The target was an acyl-CoA thioesterase from Bacteroidales, a member of an enzyme family that hydrolyzes thioesters of coenzyme A. Its site comprised an exposed β-strand, a neighboring helix and the surrounding loops. All structures and binding effects described here were predicted by computation, and none was measured.

Target sequence: MSTNRCEAGIETFRHHMPLQMRFNDIDMLGHLNNSVYLTFMDLAKARYFKAVNGDKEVDIRKMGVVIVNINANFCVPTFFNEEIAVETAAVAIGEKSITLEQRIYSVPDHQVKCSCRTIMAGFDIKTNTSMPISEEWVKKFESYEGRQLVKLKK

Starting minibinder, 75 residues: SSQYGVQVNIWFNPAEKAKNGLDIKKLMKVYADVLDEGAMKGMSYEEMRKEMLKQFKEAGMDDKVLSVEVSEITN

Folding the sequences together gives this model.
């Protein structure tokens, strides 16, 4: 409904990863490049999946999911001297999809710099078709998040 | 570069590259399955189909990125 995800409370995320900017990440206006936000989001996805997997390495091919859509809100500038972090959570799991929400925020005041919604599909690379999200991974996500993510059919 | 107060929407082609090229029907089915699960409410099957076909014809793009849309964030 609303597309503005630049206002967020902190109580909804369990996974946080501090970020380290490099001088080359900053553009001529002194702002973090838009593309770098997305690179940080991708790194955080990998770290999040590892955490969900009990801190064990994740074989993406065996996980059987692919990204099909990313929707990112670039909210306000980030300057080189800011302390920032990314938070990541699975928020919904369908039969064949996982929705992730991520926010890069200023640590002292939790100001949202960039918000990213990612849609992943269960995907069979041999047939190039969608497939169900594995029950094993559904349980891992729900255990990590401490709540039900699967929407039950009536 | 940097731009703020904007939303960027990106669609990806998850299919493995092959000499066969893109199978648009299979790709549309993947997106439809995601929409049926409620993950992307508000986008009709026909709207997605039209957009995908337009982008492949216009771009001749790398099959990893289908479209990038930029719009203003609304409250």
């Amino acid at each position: 409904m609303s597309t503005n995800r630049c206002e967020a409370g902190i109580e909804t995320f369990r996974h946080h990863m501090p970020l380290q900017m490099r001088f080359n990440d900053i553009d001529m206006l002194g702002h973090l490049n838009n593309s770098v936000y997305l690179t940080f989001m991708d790194l955080a996805k990998a770290r999040y999946f590892k955490a969900v997997n009990g801190d064990k390495e994740v074989d993406i091919r065996k996980m059987g999911v692919v990204i099909v859509n990313i929707n990112a809100n670039f909210c306000v500038p980030t300057f080189f001297n800011e302390e920032i972090a990314v938070e990541t959570a699975a928020v919904a799991i369908g039969e064949k999809s996982i929705t992730l929400e991520q926010r890069i925020y200023s640590v002292p005041d939790h100001q949202v710099k960039c918000s990213c919604r990612t849609i992943m599909a269960g995907f069979d690379i041999k047939t190039n078709t969608s497939m169900p999200i594995s029950e094993e991974w559904v349980k891992k996500f729900e255990s990590y998040e401490g709540r039900q993510l699967v929407k039950l059919k009536k | 570069s940097s731009q703020y107060g904007v939303q960027v929407n990106i669609w990806f082609n998850p299919a493995e590259k092959a000499k066969n090229g893109l199978d648009i029907k299979k790709l549309m089915k993947v997106y439809a399955d995601v929409l049926d699960e409620g993950a992307m409410k508000g986008m009709s099957y026909e709207e997605m189909r039209k957009e995908m076909l337009k982008q492949f014809k216009e771009a001749g793009m790398d099959d990893k990125v289908l479209s990038v849309e930029v719009s203003e964030i609304t409250n």

In the starting model, binder residues G5 to F12 formed a strand whose backbone paired with the target strand from V68 to F74. The binder's second helix lay against a surface that included target K96, I119 and F123. Each round altered the working design, meaning the best variant so far, and was judged against it.

The first round made the change A32G in the second helix, where the alanine had no consistent contact with the target. The modelled interface improved greatly, and A32G was carried forward. The glycine only grazed target S35 and L38, but the pose shifted: binder M28 met target L38, binder N9 and F12 added contacts along the target strand, and the binder's N-terminus lost hydrogen bonds. Glycine usually destabilizes a helix, so the benefit may have come from removing a methyl group that obstructed close approach to the target helix.

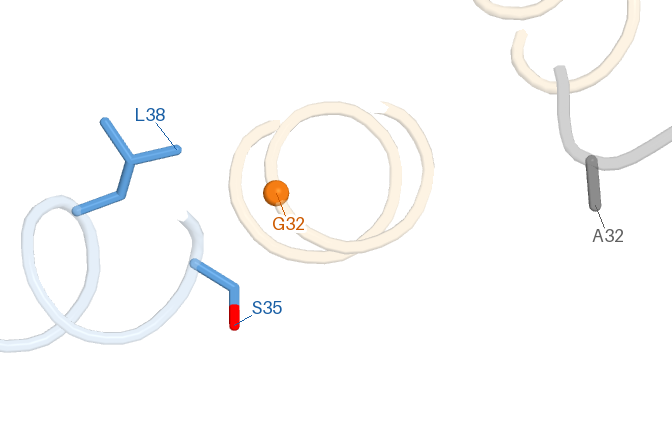
A32G near target S35 and L38, with the old binder laid onto the new pose, the old side chain in gray, the new residue in orange and target residues in blue. Only one of the repeated predictions is pictured each time, with dashes for its possible hydrogen bonds; a bond that most other predictions lack is treated as absent in the text.

Round two introduced S1H at the binder's N-terminus, where serine brushed target L29. The prediction was essentially unchanged, and serine stayed. Histidine found no lasting partner, suggesting that this terminal side chain contributed little.

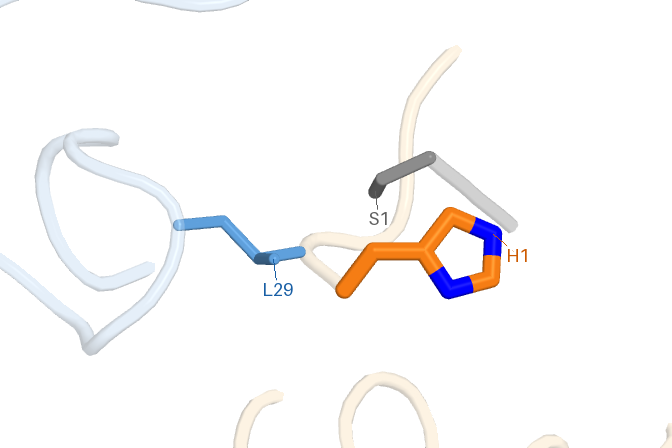
S1H beside target L29, with the old binder laid onto the new pose.

In round three, K25R replaced a second-helix lysine that formed a salt bridge with target D42. The calculation had no clear preference, so lysine remained. Arginine made the same bridge, and either positive side chain appeared adequate opposite the carboxylate.

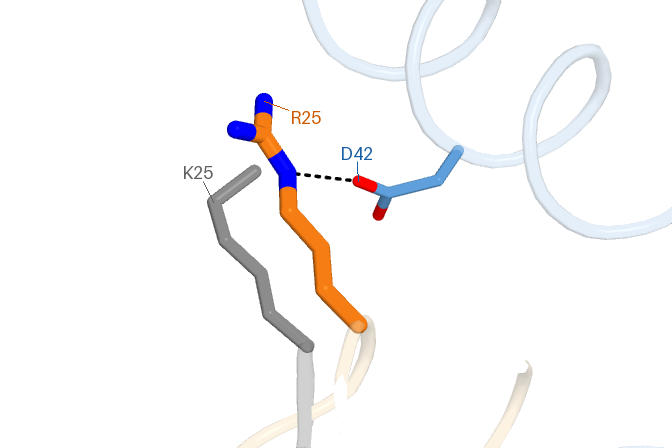
K25R and target D42.

Round four tested D36L farther along that helix. The aspartate had rested against target N33 and hydrogen-bonded to target S35 and the backbone of N34. The variant came out ahead in the prediction and became the working design. Leucine lay against the target loop at D27, M28 and L29, while binder Q3 and Y4 gained hydrogen bonds to target D27 and N34, respectively. Covering the loop's nonpolar side chains was probably worth more than the aspartate's bonds, which carried the cost of partly burying a charge.

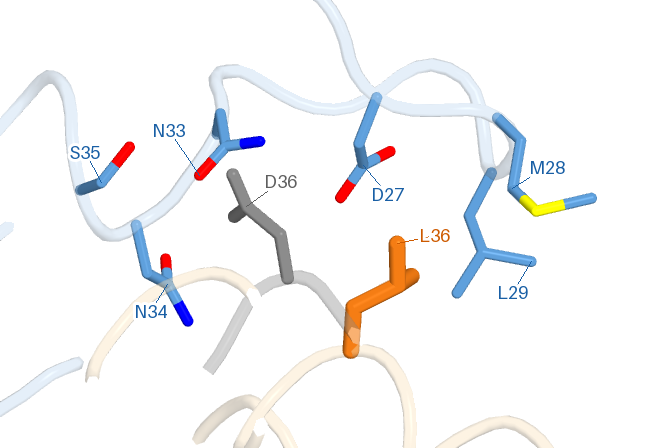
D36L among target D27, M28, L29, N33, N34 and S35.

Round five moved to the binder's C-terminal loop with I73N, replacing an isoleucine in contact with target N73. The modelled interface held level, and the change was not adopted. Asparagine kept that contact and bonded to the backbone of target F74, but binder Y4 and N75 lost hydrogen bonds, possibly offsetting the gain.

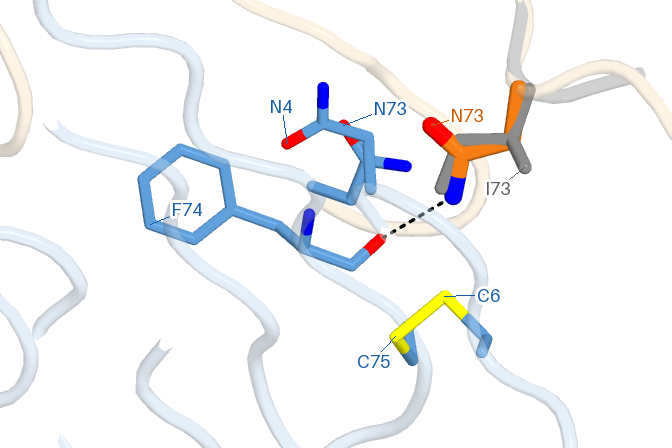
I73N with target N4, C6, N73, F74 and C75.

Round six combined Q7Y and W11S on the binder strand. Glutamine had touched target N71 and hydrogen-bonded to N73, while tryptophan covered target V68 and N69. The pair was disfavored by the calculation and set aside. Tyrosine retained only the contact with target N71, and serine bonded to target N69 without covering V68. Either the lost amide bond or the lost aromatic surface could have been responsible.

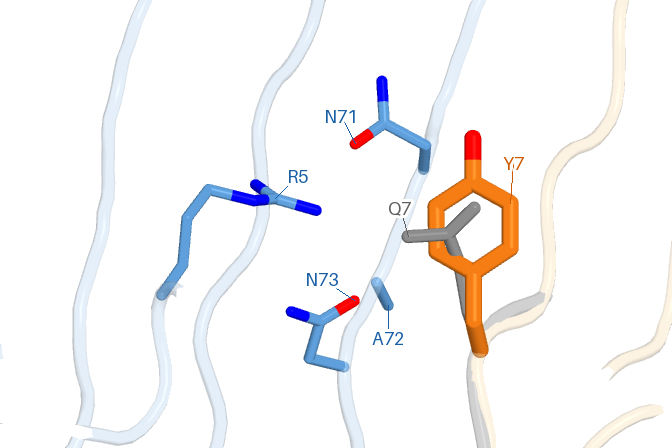
Q7Y with target R5, N71, A72 and N73.

In round seven, I73R again replaced the binder isoleucine beside target N73. The result was a predicted tie, leaving isoleucine in place. Arginine leaned on target C6, and binder T74 gained hydrogen bonds as binder Q7 and N75 lost theirs to target N73 and N4. The tail seemed able to rearrange with little net effect.

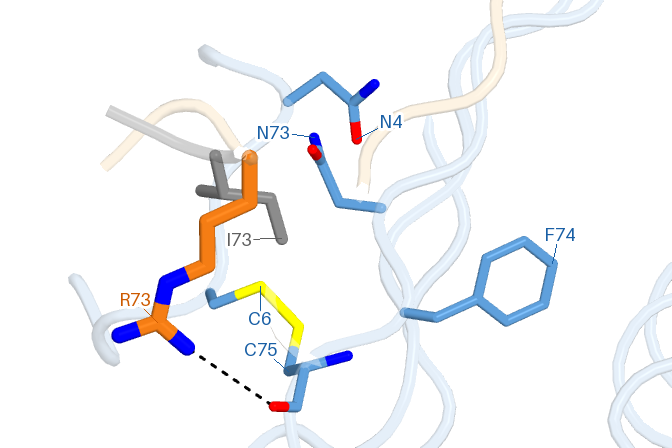
I73R with target N4, C6, N73, F74 and C75.

Round eight made M28A in the binder's second helix, where methionine spanned target L38, T39 and D42. The calculation favored alanine, and it joined the working design. The small side chain sat against target S35, while binder L22 reached target I67 and binder I24 reached target D42. As at binder position 32, removing bulk plausibly let the helix settle and brought other residues into contact.

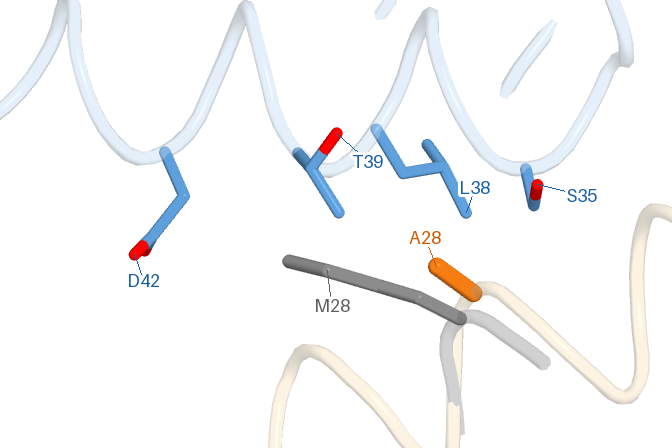
M28A opposite target S35, L38, T39 and D42.

Round nine applied W11N alone to the tryptophan over target V68 and N69. The variant came out neither ahead nor behind in the prediction, and tryptophan was kept. Asparagine hydrogen-bonded to target N69, and binder N9 bonded to target N71, although binder V6 lost its side-chain contact with target F74. A large ring therefore seemed dispensable here, at least when an amide took its place.

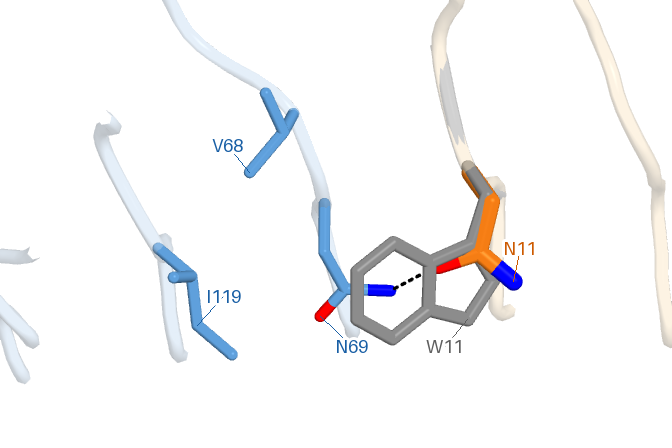
W11N with target V68, N69 and I119.

Round ten paired Q7Y with N9H. In the working design, binder Q7 hydrogen-bonded to target N71 and N73, and binder N9 bonded to target N69 while touching N71. The modelled interface deteriorated, and both changes were dropped. Histidine preserved the asparagine's contacts, but tyrosine merely rested on target N73, and the backbone of binder I10 lost its bond to target N69. Q7Y had now appeared in two disfavored pairs, suggesting that glutamine better suited this row of target amides, although neither round isolated it.

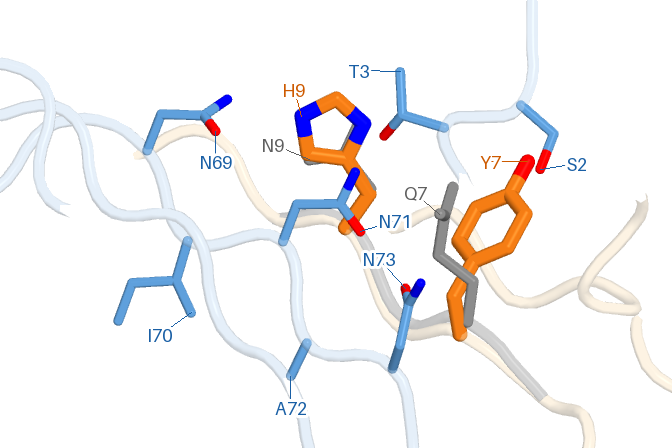
Q7Y and N9H along target N69 to N73.

In round eleven, T74K altered a binder tail residue that lightly touched target S2, T3 and N4. The calculation was indifferent, and threonine stayed. Lysine only skimmed target N4, probably leaving its charge mostly in solvent.

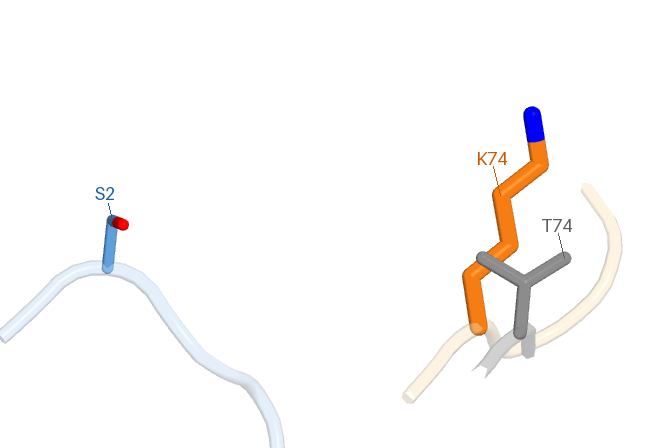
T74K and target S2.

Round twelve examined Y4F in the binder's N-terminal loop. Tyrosine nestled among target H31 and F74 to P77 and hydrogen-bonded to target N34. The two versions were about even in the prediction, so tyrosine was retained. Phenylalanine kept the ring contacts and lost the bond, while the backbone of binder Q3 gained one to target N34. The hydroxyl thus appeared optional.

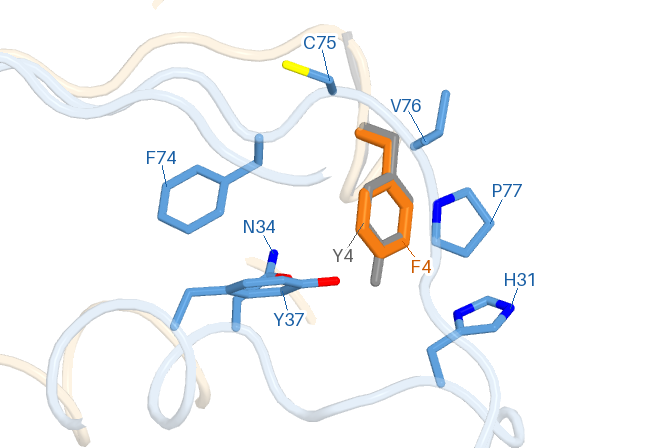
Y4F among target H31, N34, Y37 and F74 to P77.

Round thirteen brought together F12A and I73V. Phenylalanine, at the end of the binder strand, lay across target I67 to I70, and isoleucine touched target N73. This variant came out behind in the prediction and was discarded. Alanine maintained the backbone bond to target V68 but contacted only that residue, and binder V6, V8 and W11 also lost nonpolar contacts. Valine touched target C6 and N73. Since binder position 73 had tolerated less conservative changes, loss of the ring was the likelier cause, though it was not tested alone.

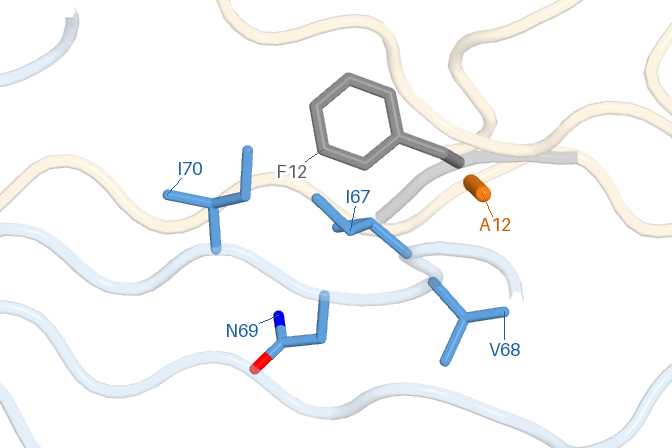
F12A beside target I67, V68, N69 and I70.

Round fourteen tried V6L, at a strand residue that met target F74 through both backbone and side chain. The modelled interface was about as good as before, and valine remained. Leucine preserved the backbone bond but not the side-chain contact, and binder Q7 lost some interactions. The extra length evidently found no useful surface.

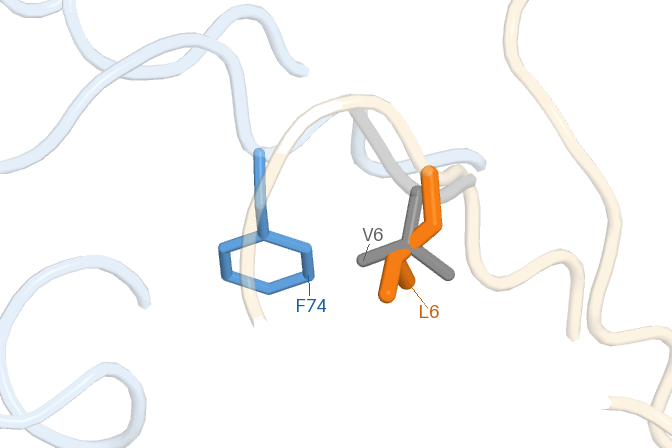
V6L next to target F74.

In round fifteen, L27T replaced a second-helix leucine that just reached target I70. No clear difference emerged from the calculation, and the working design stood. Threonine made no persistent contact, consistent with a position at the margin of the interface.

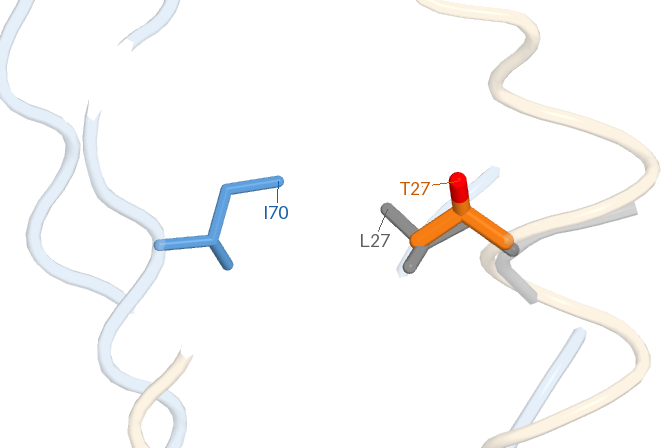
L27T and target I70.

Round sixteen introduced Y31I in the same helix, where tyrosine lay against target L38 and F74. The prediction scarcely moved, and the change was not kept. Isoleucine reached the same residues, implying that an aliphatic side chain could serve this hydrophobic patch as well as a ring.

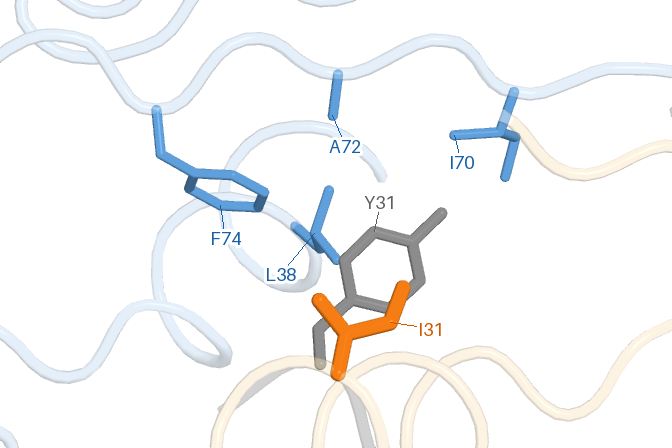
Y31I facing target L38, I70, A72 and F74.

Round seventeen combined K17V and Y31V. The lysine, in the binder's first helix, had no regular target partner, while the tyrosine still met target L38 and F74. The modelled interface improved, and both changes were adopted. Binder V17 contacted target V66, and binder V31 kept the tyrosine's partners. In addition, binder A15 and A18 reached target F123, and binder I24 met target T39. New nonpolar contact at the first helix, a closer fit at the second, or both could explain the gain, since neither change was tried alone.

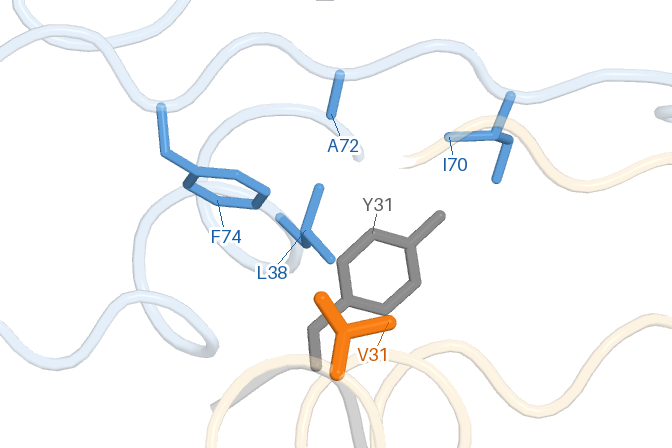
Y31V facing target L38, I70, A72 and F74.

The best design overall carried K17V, M28A, Y31V, A32G and D36L. It came out far ahead of the start in the prediction, and its interface was modelled with confidence.

Final sequence: SSQYGVQVNIWFNPAEVAKNGLDIKKLAKVVGDVLLEGAMKGMSYEEMRKEMLKQFKEAGMDDKVLSVEVSEITN

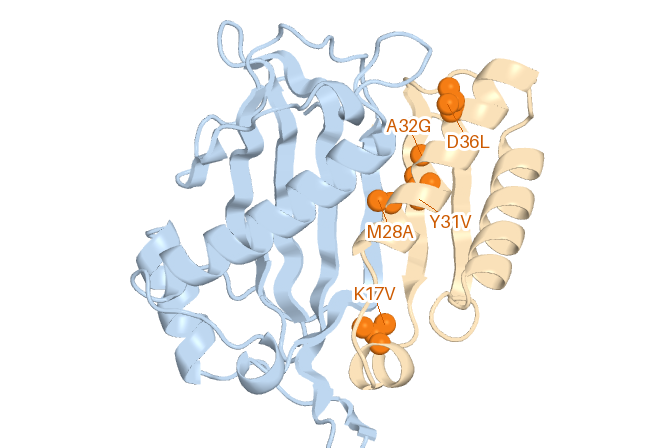
The whole final complex, with the target in pale blue, the binder in pale orange and the side chains that differ from the start as orange spheres.

Taken together, the predictions favored a binder that paired a strand with target V68 to F74 and matched its side chains to the chemistry on either face. The amides of binder Q7 and N9 met target N69, N71 and N73, while hydrophobic binder V6, V8 and F12 covered target F74, I70 and I67. An aromatic ring at binder position 4, with or without a hydroxyl, lay against the adjoining loops.

Opposite the target helix, the calculation preferred very small residues, with glycine at binder position 32 giving the largest gain and alanine at 28 a further one. It also favored leucine at binder position 36, beside target L29, and valines at binder positions 17 and 31 as a pair. The features to avoid, on this evidence, were bulk at binder positions 28 and 32, aspartate at 36 and, less certainly, tyrosine at 7 or loss of the ring at 12. Single changes near the binder's termini, or exchanging lysine for arginine opposite target D42, offered no clear predicted benefit.